Engineer: This site is a hard one to read. The target shows a helical surface where greasy side chains run alongside a cluster of acidic ones. A binder has to cover the first without water getting in, and answer the negative charge of the second. Here are the sequences, each numbered sequentially along the chain shown, not by an antibody scheme.

Target, the DUF6673 domain-containing protein from Lachnospiraceae: MKQIKVKILGVELESPLLNPEIAKHYEEGLLTVVKKSHQAQTCKSNSESIKMMCSSVIEFIDDVFGAGSAKRVLGDDTDLLTCLDAFEELSEIYEKQVNLLIEEKYEQVKKKAEIKDGN

Starting binder, a nanobody: QVQLVETGGGLVQPGGSLRLSCAASGFNFRVLYSGWARQVPGKGLEWVSYILGKSVRFYQDSVKGRFTISRDNAKSTVYLQMNSLKPEDTAVYYCATLYLNLGTYTFKTSWGQGTQVTVSS

The two are predicted to dock like this:
């Protein structure tokens, strides 16, 4: 499977993001983080809600990009705001990064076809 | 305390269109996601659509292809474009936003007051 490179908080990660099962897993992972954010509203303490949200983002990153990926992006000690920044970037990777790579590849193929036709 | 104000409801004939707006106001908050739910007469509240971040959109099957959710970050406003409206779309539509209060670091959901959409001949 082709590995697609993306950046999250300036850290390069890769995953076969154009594989149908990986793309589906990513979409389900986004919904899981949303579900955790609803549960965070009913935590008994701020520390519990912060931990729940950070853990959900950590698990999401590792599930999509492989074990250890969240540690590379977030470090050993992380915080809620950093985790939410990462999650926001993750929610946009197809639109902001993957689709741009597809568009660039298409333009390269088109130019090669034009050169080939001209010769 | 995030306040949400819906606008754009009304009476429309089947096949018509409406655009709902949900303007968020408040201080010191960060939106995680926004969405629309509706209260259909004789039924409970049901989710219609969500937008996560700027571009990840989810739709209930019965509205997919007819409704489009979008977000204008500059205006803190979420929209629901409703096309090909059917009588079964008649409901009170509520916007909702799940957000982090940056003063207390607690997660909250705010709801708007609701706007009536009536689809009738």
């Amino acid at each position: 499977m082709k590995q697609i490179k993306v950046k999250i908080l300036g850290v390069e990660l890769e995953s076969p993001l154009l594989n149908p099962e990986i793309a589906k897993h990513y979409e389900e992972g986004l919904l899981t983080v949303v579900k955790k954010s609803h549960q965070a509203q009913t935590c008994k303490s701020n520390s519990e809600s912060i931990k729940m949200m950070c853990s959900s983002v950590i698990e999401f990153i590792d599930d999509v990009f492989g074990a250890g990926s969240a540690k590379r992006v977030l470090g050993d000690d992380t915080d809620l705001l950093t985790c939410l920044d990462a999650f926001e970037e993750l929610s946009e990777i197809y639109e902001k990064q993957v689709n741009l790579l597809i568009e660039e590849k298409y333009e390269q193929v088109k130019k090669k076809a034009e050169i080939k036709d001209g010769n | 305390q995030v306040q949400l104000v819906e606008t754009g409801g009304g009476l429309v004939q089947p096949g018509g269109s409406l655009r709902l707006s949900c303007a968020a106001s408040g201080f010191n908050f960060r939106v995680l996601y926004s969405g629309w739910a509706r209260q259909v007469p004789g039924k409970g509240l049901e989710w219609v659509s969500y937008i996560l971040g700027k571009s990840v959109r989810f739709y209930q099957d019965s509205v997919k292809g007819r409704f489009t959710i979008s977000r204008d970050n500059a205006k803190s406003t979420v929209y629901l474009q409703m096309n090909s409206l059917k009588p079964e779309d008649t409901a009170v539509y509520y916007c909702a936003t799940l957000y982090l209060n940056l003063g207390t670091y607690t997660f909250k959901t705010s709801w708007g007051q609701g706007t009536q959409v009536t689809v009738s001949s």

What does the starting design do there, and how far can we trust the picture?

Analyst: All of it, structures and binding effects alike, is computed; nothing here was measured. In the model, the binder's R30 faces the target's acidic D85 and E88. Its L32, L52, F58, L100 and F107 cover nonpolar target residues such as L30, L31, L80 and L84. I call the best design so far the parent, and each mutant is compared with it.

Engineer: Start with a double mutant, S55→N + L102→T. Position 55 is in CDR2 and 102 in CDR3.

Analyst: The pair is disfavored by the calculation, so the parent stays. The binder's S55 hydrogen-bonds to the target's E95 and packs against it; N55 keeps only the packing. L102 has just a slight contact with the target's L81, and T102 has none that lasts. The lost hydrogen bond may matter, but the two edits came together, so neither can be blamed.

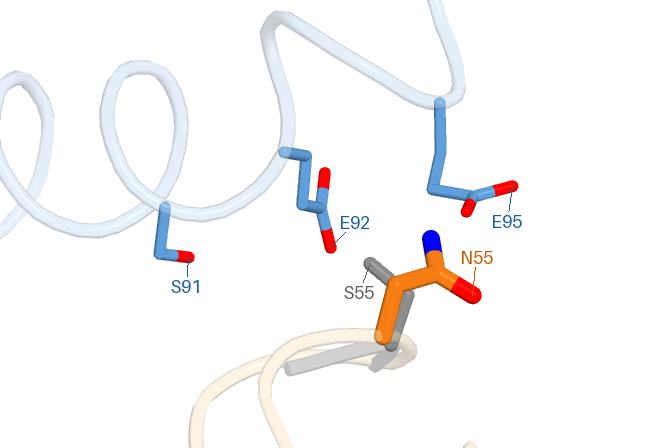
The S55→N edit beside target residues S91, E92 and E95, with the old side chain in gray, the new one in orange and the target's residues in blue. Each close-up shows one of several predicted models, with close polar atoms joined by dashes; the text counts only contacts that most of the models share.

Engineer: Next, F58→G, also in CDR2, on the same parent.

Analyst: This edit is predicted to destabilize the complex, and it isn't kept. The binder's F58 lies against the target's L31, while G58 makes no lasting contact. The likely reason is simple: glycine has no side chain with which to cover a leucine.

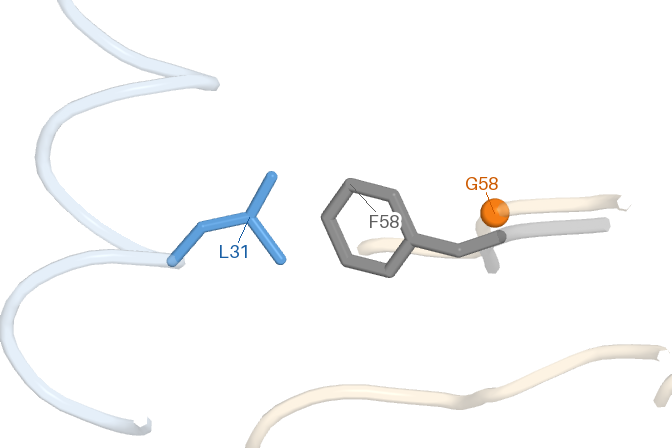
The F58→G edit, with target residue L31 drawn.

Engineer: Now R30→N in CDR1. It trades a charged side chain for a smaller, neutral, polar one.

Analyst: That is computed to be strongly unfavorable, and the parent is unchanged. R30 forms salt bridges with the target's D85 and E88, hydrogen-bonds to the backbone of L84, and packs on L84 and D85. With N30 the model no longer settles on a way to place the binder, so there are no new contacts to compare. Asparagine carries no charge to offer the acids, which probably counts heavily.

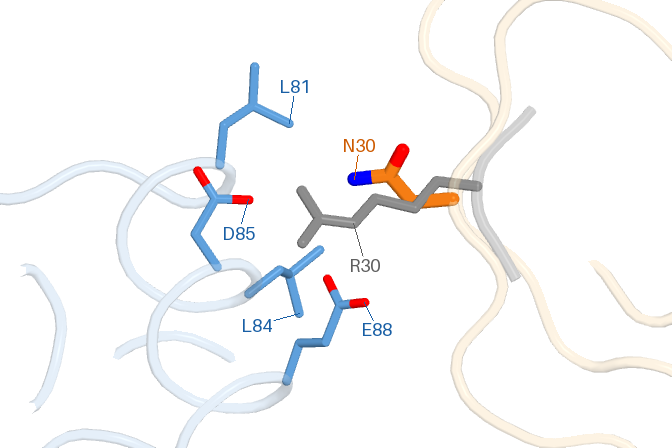
The R30→N edit, with target residues L81, L84, D85 and E88 drawn.

Engineer: Back to CDR2 for K54→S + F58→G.

Analyst: Disfavored by the calculation, so the parent stands. The binder's K54 sits near the target's K96, two like charges, and S54 removes that clash but only grazes E92, E95 and K96. G58 again leaves L31 uncovered, and the binder's L32 loses its packing on L84. Since F58→G is unfavorable by itself, it may account for much of this; whatever K54→S contributes, it does not rescue the mutant.

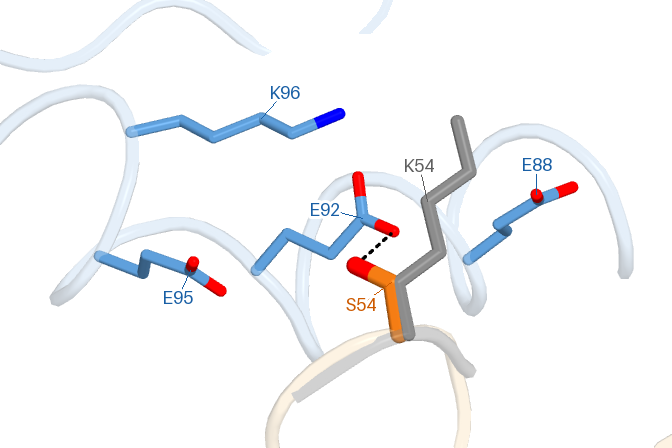
The K54→S edit, with target residues E88, E92, E95 and K96 drawn.

Engineer: What about R30→I? L84 is nonpolar, after all.

Analyst: The complex is predicted to be greatly destabilized, and the edit is dropped. Once more the model finds no placement it can trust, so the arginine's contacts have no readable replacement. Isoleucine could suit L84, but it has nothing to pair with the charges on D85 and E88.

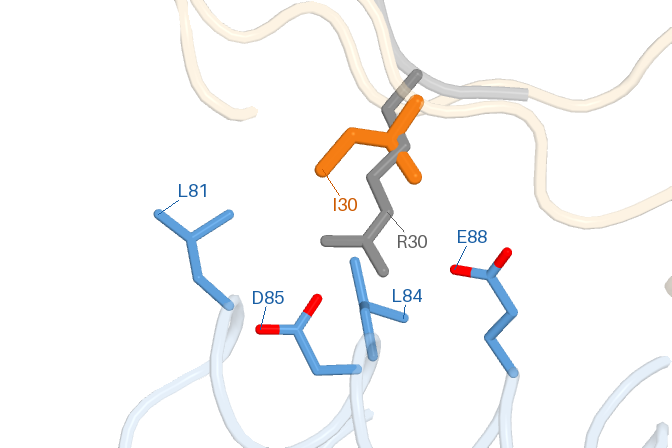
The R30→I edit, with target residues L81, L84, D85 and E88 drawn.

Engineer: And R30→F, which is larger and aromatic?

Analyst: It is computed to be strongly unfavorable too, and the parent remains. The predicted placement is again unreliable. Phenylalanine brings bulk but no charge, so size alone does not seem to stand in for arginine here.

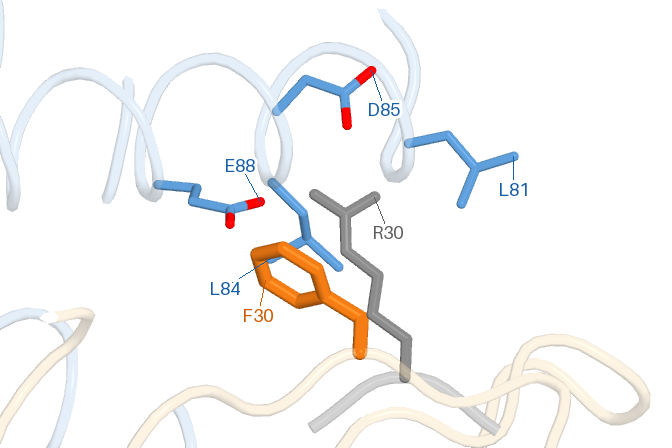
The R30→F edit, with target residues L81, L84, D85 and E88 drawn.

Engineer: Then R30→K, which keeps the positive charge.

Analyst: Unfavorable as well, though less severely than the three neutral replacements; the parent is retained. K30 keeps the salt bridges with the target's D85 and E88 and still packs on L84. It loses the hydrogen bond to L84's backbone and the packing on D85. Charge appears to preserve the binding mode, while arginine's larger, flatter head group does more with the surroundings.

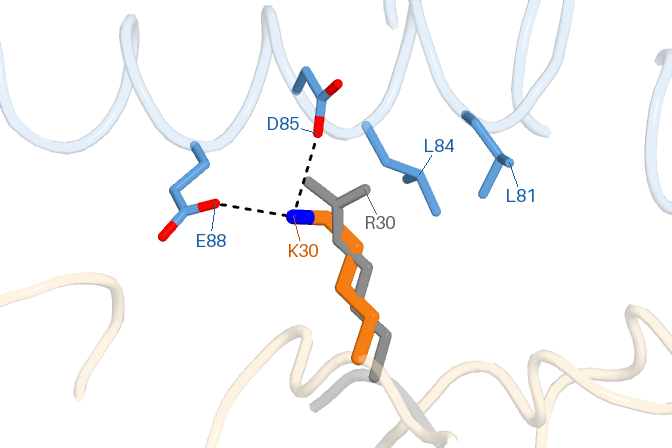
The R30→K edit, with target residues L81, L84, D85 and E88 drawn.

Engineer: Two neighbors in CDR2 next: K54→R + S55→V.

Analyst: The calculation calls this neutral, so the parent is not replaced. R54 makes only slight contact with the target's E92. V55 still packs on E95 but cannot hydrogen-bond to it through its side chain. That loss therefore need not be costly, although a small gain from R54 could be hiding it.

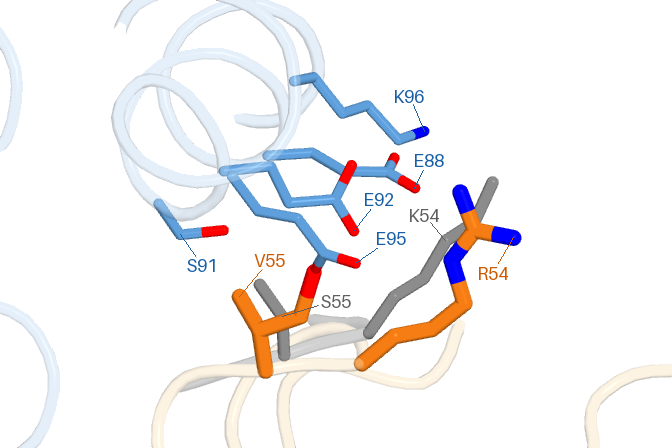
The K54→R and S55→V edits, with target residues E88, S91, E92, E95 and K96 drawn.

Engineer: Over to CDR3, with L98→H.

Analyst: This one is favored by the calculation, and it becomes the new parent. The binder's L98 packs on the target's S37 and H38; H98 keeps both contacts and adds a hydrogen bond to S37. A side chain that is both flat and polar plausibly suits this mixed spot better than a purely greasy one. Nearby, the binder's L32 moves from L84 to V34 and F87.

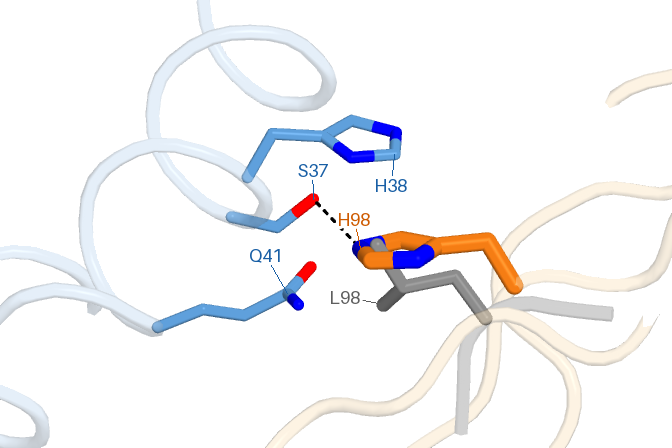
The L98→H edit, with target residues S37, H38 and Q41 drawn.

Engineer: On that new parent, L32→I in CDR1.

Analyst: No real change is predicted, and the parent carries on. L32 packs on the target's V34 and F87, whereas I32 packs on L84. One nonpolar side chain of the same size replaces another, and the greasy surface seems to accept either.

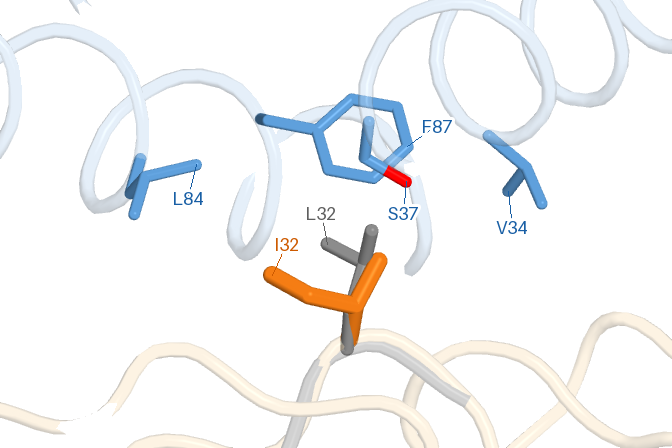
The L32→I edit, with target residues V34, S37, L84 and F87 drawn.

Engineer: Now K54→G + Y105→R, one edit in CDR2 and one in CDR3.

Analyst: Together they are predicted to destabilize the complex, so the parent holds. G54 only grazes the target's E92 and E95. Y105 packs on L81, but R105 gives that up for a faint touch on N46. The binder's R30 also loses its hydrogen bond to L84's backbone and its packing on L84 and D85. Losing the aromatic cover on L81 is a reasonable suspect, but the pair cannot be separated.

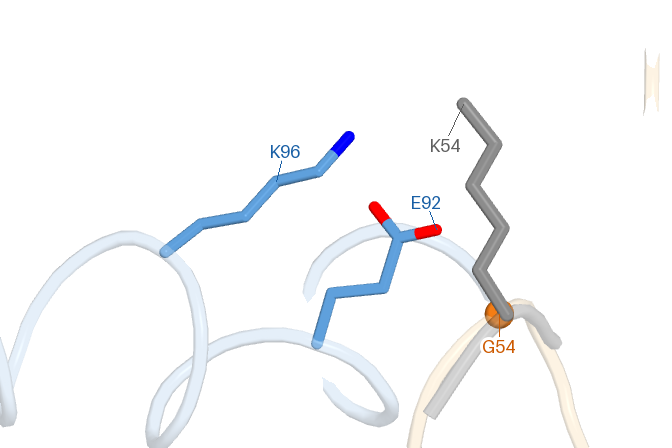
The K54→G edit, with target residues E92 and K96 drawn.

Engineer: Position 32 again, this time L32→N.

Analyst: Strongly disfavored, and not carried forward. L32's packing on the target's V34 and F87 has no dependable successor, because the model loses its grip on where the binder sits. A polar amide is probably a poor fit among nonpolar neighbors, which agrees with isoleucine being tolerated.

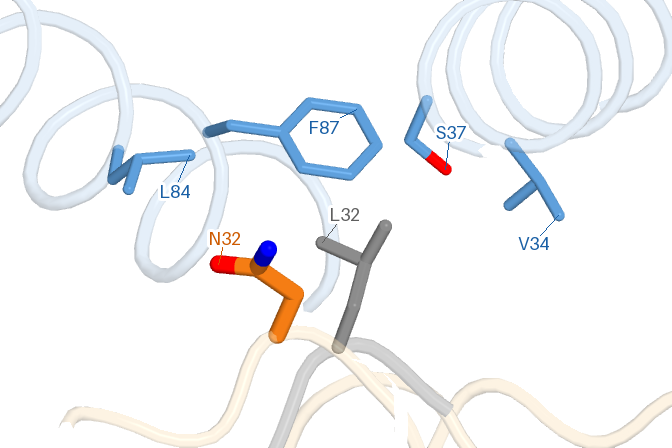
The L32→N edit, with target residues V34, S37, L84 and F87 drawn.

Engineer: Two changes to tyrosine: L52→Y in CDR2 and F107→Y in CDR3.

Analyst: The double mutant is computed to be strongly unfavorable, and the parent stays. L52 packs on the target's V34 and F87, and F107 on S37, M53 and L84. No trustworthy placement remains after the edits. Tyrosine adds a polar hydroxyl at both positions, and extra bulk at 52, which may not fit; which edit does the damage is unknown.

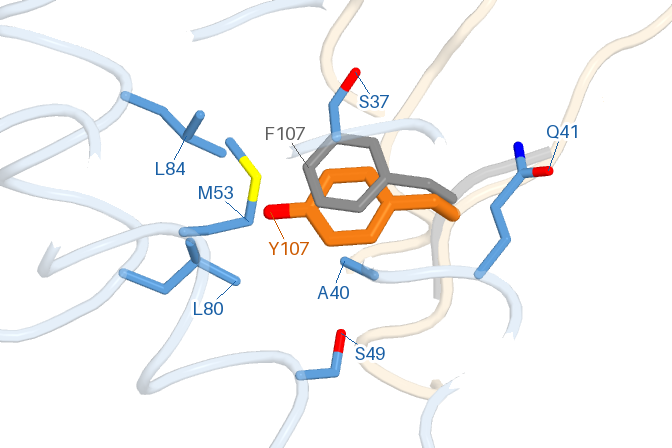
The F107→Y edit, with target residues S37, A40, Q41, S49, M53, L80 and L84 drawn.

Engineer: G53→F, in CDR2. That puts a large ring where there is no side chain.

Analyst: It is predicted to stabilize the complex, and the mutant becomes the parent. G53 only brushes the target's S91, while F53 packs on F87 and E88. The new ring likely helps by covering F87, another aromatic. The gain comes despite L32 losing its packing on V34 and F87, and S55 its packing on E95.

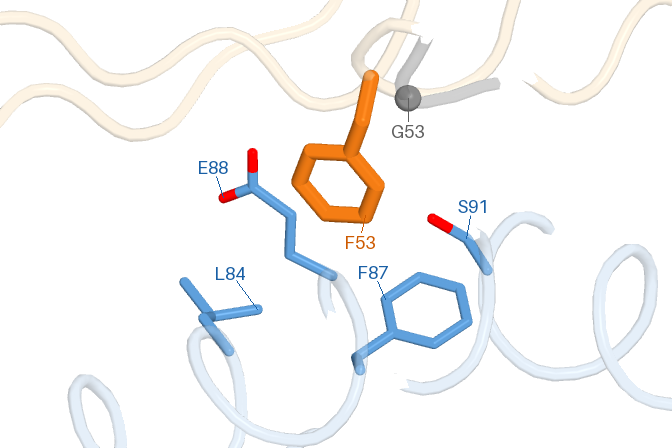
The G53→F edit, with target residues L84, F87, E88 and S91 drawn.

Engineer: With F53 in place, R30→H + Y33→H, both in CDR1.

Analyst: Unfavorable by the calculation, so the parent is kept. H30 still packs on the target's L84 but loses the salt bridges and the hydrogen bond. H33 keeps Y33's hydrogen bond to H38 but not its packing on V34 and H38. Histidine is a weaker source of positive charge than arginine, a likely part of the cost, though the edits were not tested apart.

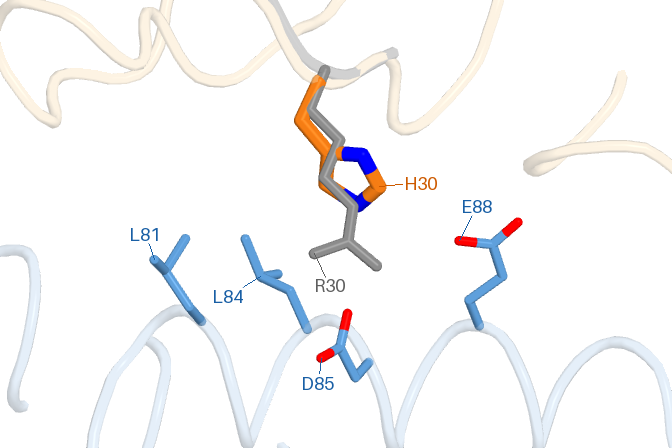
The R30→H edit, with target residues L81, L84, D85 and E88 drawn.

Engineer: Y50→V, at the start of CDR2?

Analyst: Predicted to be neutral; the parent does not change. Y50 has only marginal contact with the target's L31, and V50 has none that lasts, so there is little to lose. Meanwhile the binder's S55 switches its hydrogen bond from E95 to the backbone of S91.

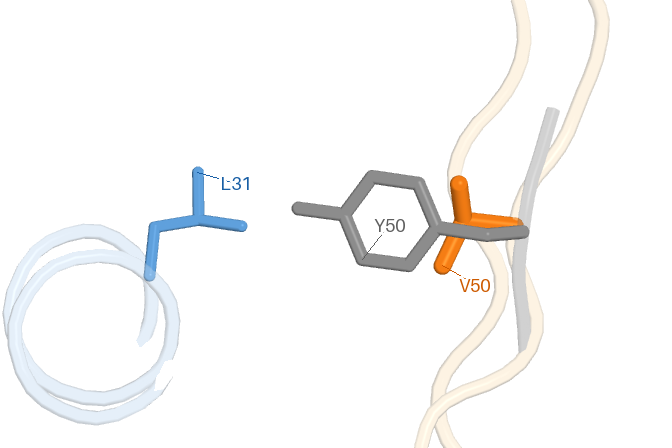
The Y50→V edit, with target residue L31 drawn.

Engineer: And Y50→I + S55→T?

Analyst: The pair is computed to be favorable, and it is the new parent. I50 touches the target's L31 as lightly as Y50 did. T55 hydrogen-bonds to the backbone of S91 and also packs on E95, and the binder's F58 now reaches L30. Threonine's extra methyl group, beside a hydroxyl it shares with serine, may explain the added packing, but no mutant isolates either edit.

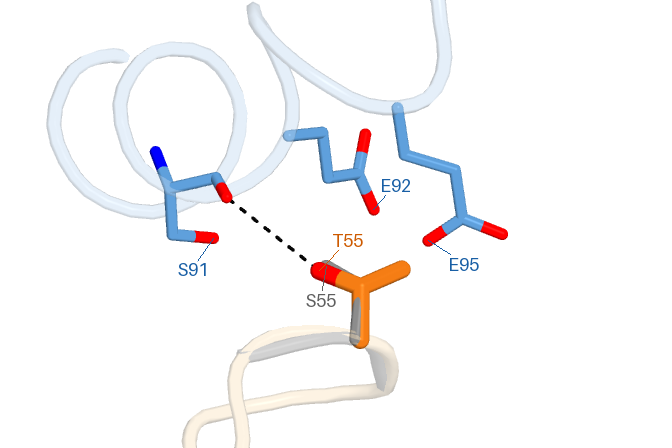
The S55→T edit, with target residues S91, E92 and E95 drawn.

Engineer: So where does that leave the design?

Analyst: That mutant is the overall best, and it is predicted to be far better than the start. It carries L98→H, G53→F, Y50→I and S55→T.

Final binder: QVQLVETGGGLVQPGGSLRLSCAASGFNFRVLYSGWARQVPGKGLEWVSIILFKTVRFYQDSVKGRFTISRDNAKSTVYLQMNSLKPEDTAVYYCATHYLNLGTYTFKTSWGQGTQVTVSS

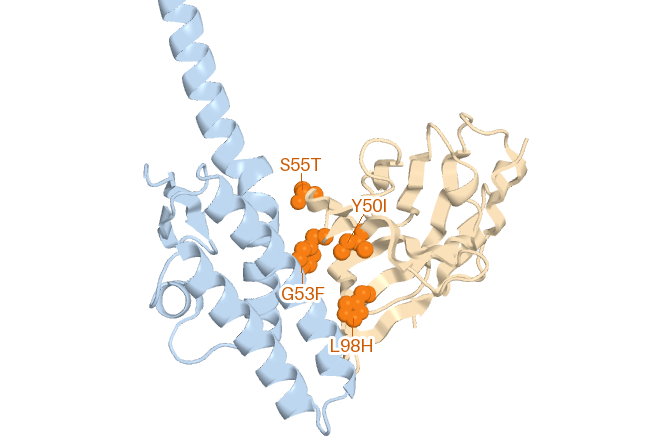
The whole final complex, with the target in pale blue, the binder in pale orange, and the side chains that differ from the start as orange spheres.

Engineer: What does this target want from a binder?

Analyst: The predictions favor arginine at 30, facing the target's D85 and E88. Lysine is a lesser substitute, neutral side chains fare much worse, and histidine was tried only alongside Y33→H. At 32 they favor a nonpolar side chain, leucine or isoleucine, and warn against asparagine.

In CDR2, phenylalanine at 53 covers F87, and F58 should not be cut back to glycine. Threonine at 55 looks promising but was tested only with Y50→I. Position 50 itself seems forgiving, and the role of 54 stays unclear because it never changed alone.

In CDR3, histidine at 98 suits S37 and H38 better than leucine does. Keeping L52 and F107 is the cautious choice, since changing both to tyrosine is predicted to be very costly. Y105 also looks worth keeping, on weaker evidence. In short: a positive charge for the acids, nonpolar and aromatic cover for the greasy helices, and polar groups where a specific partner is within reach.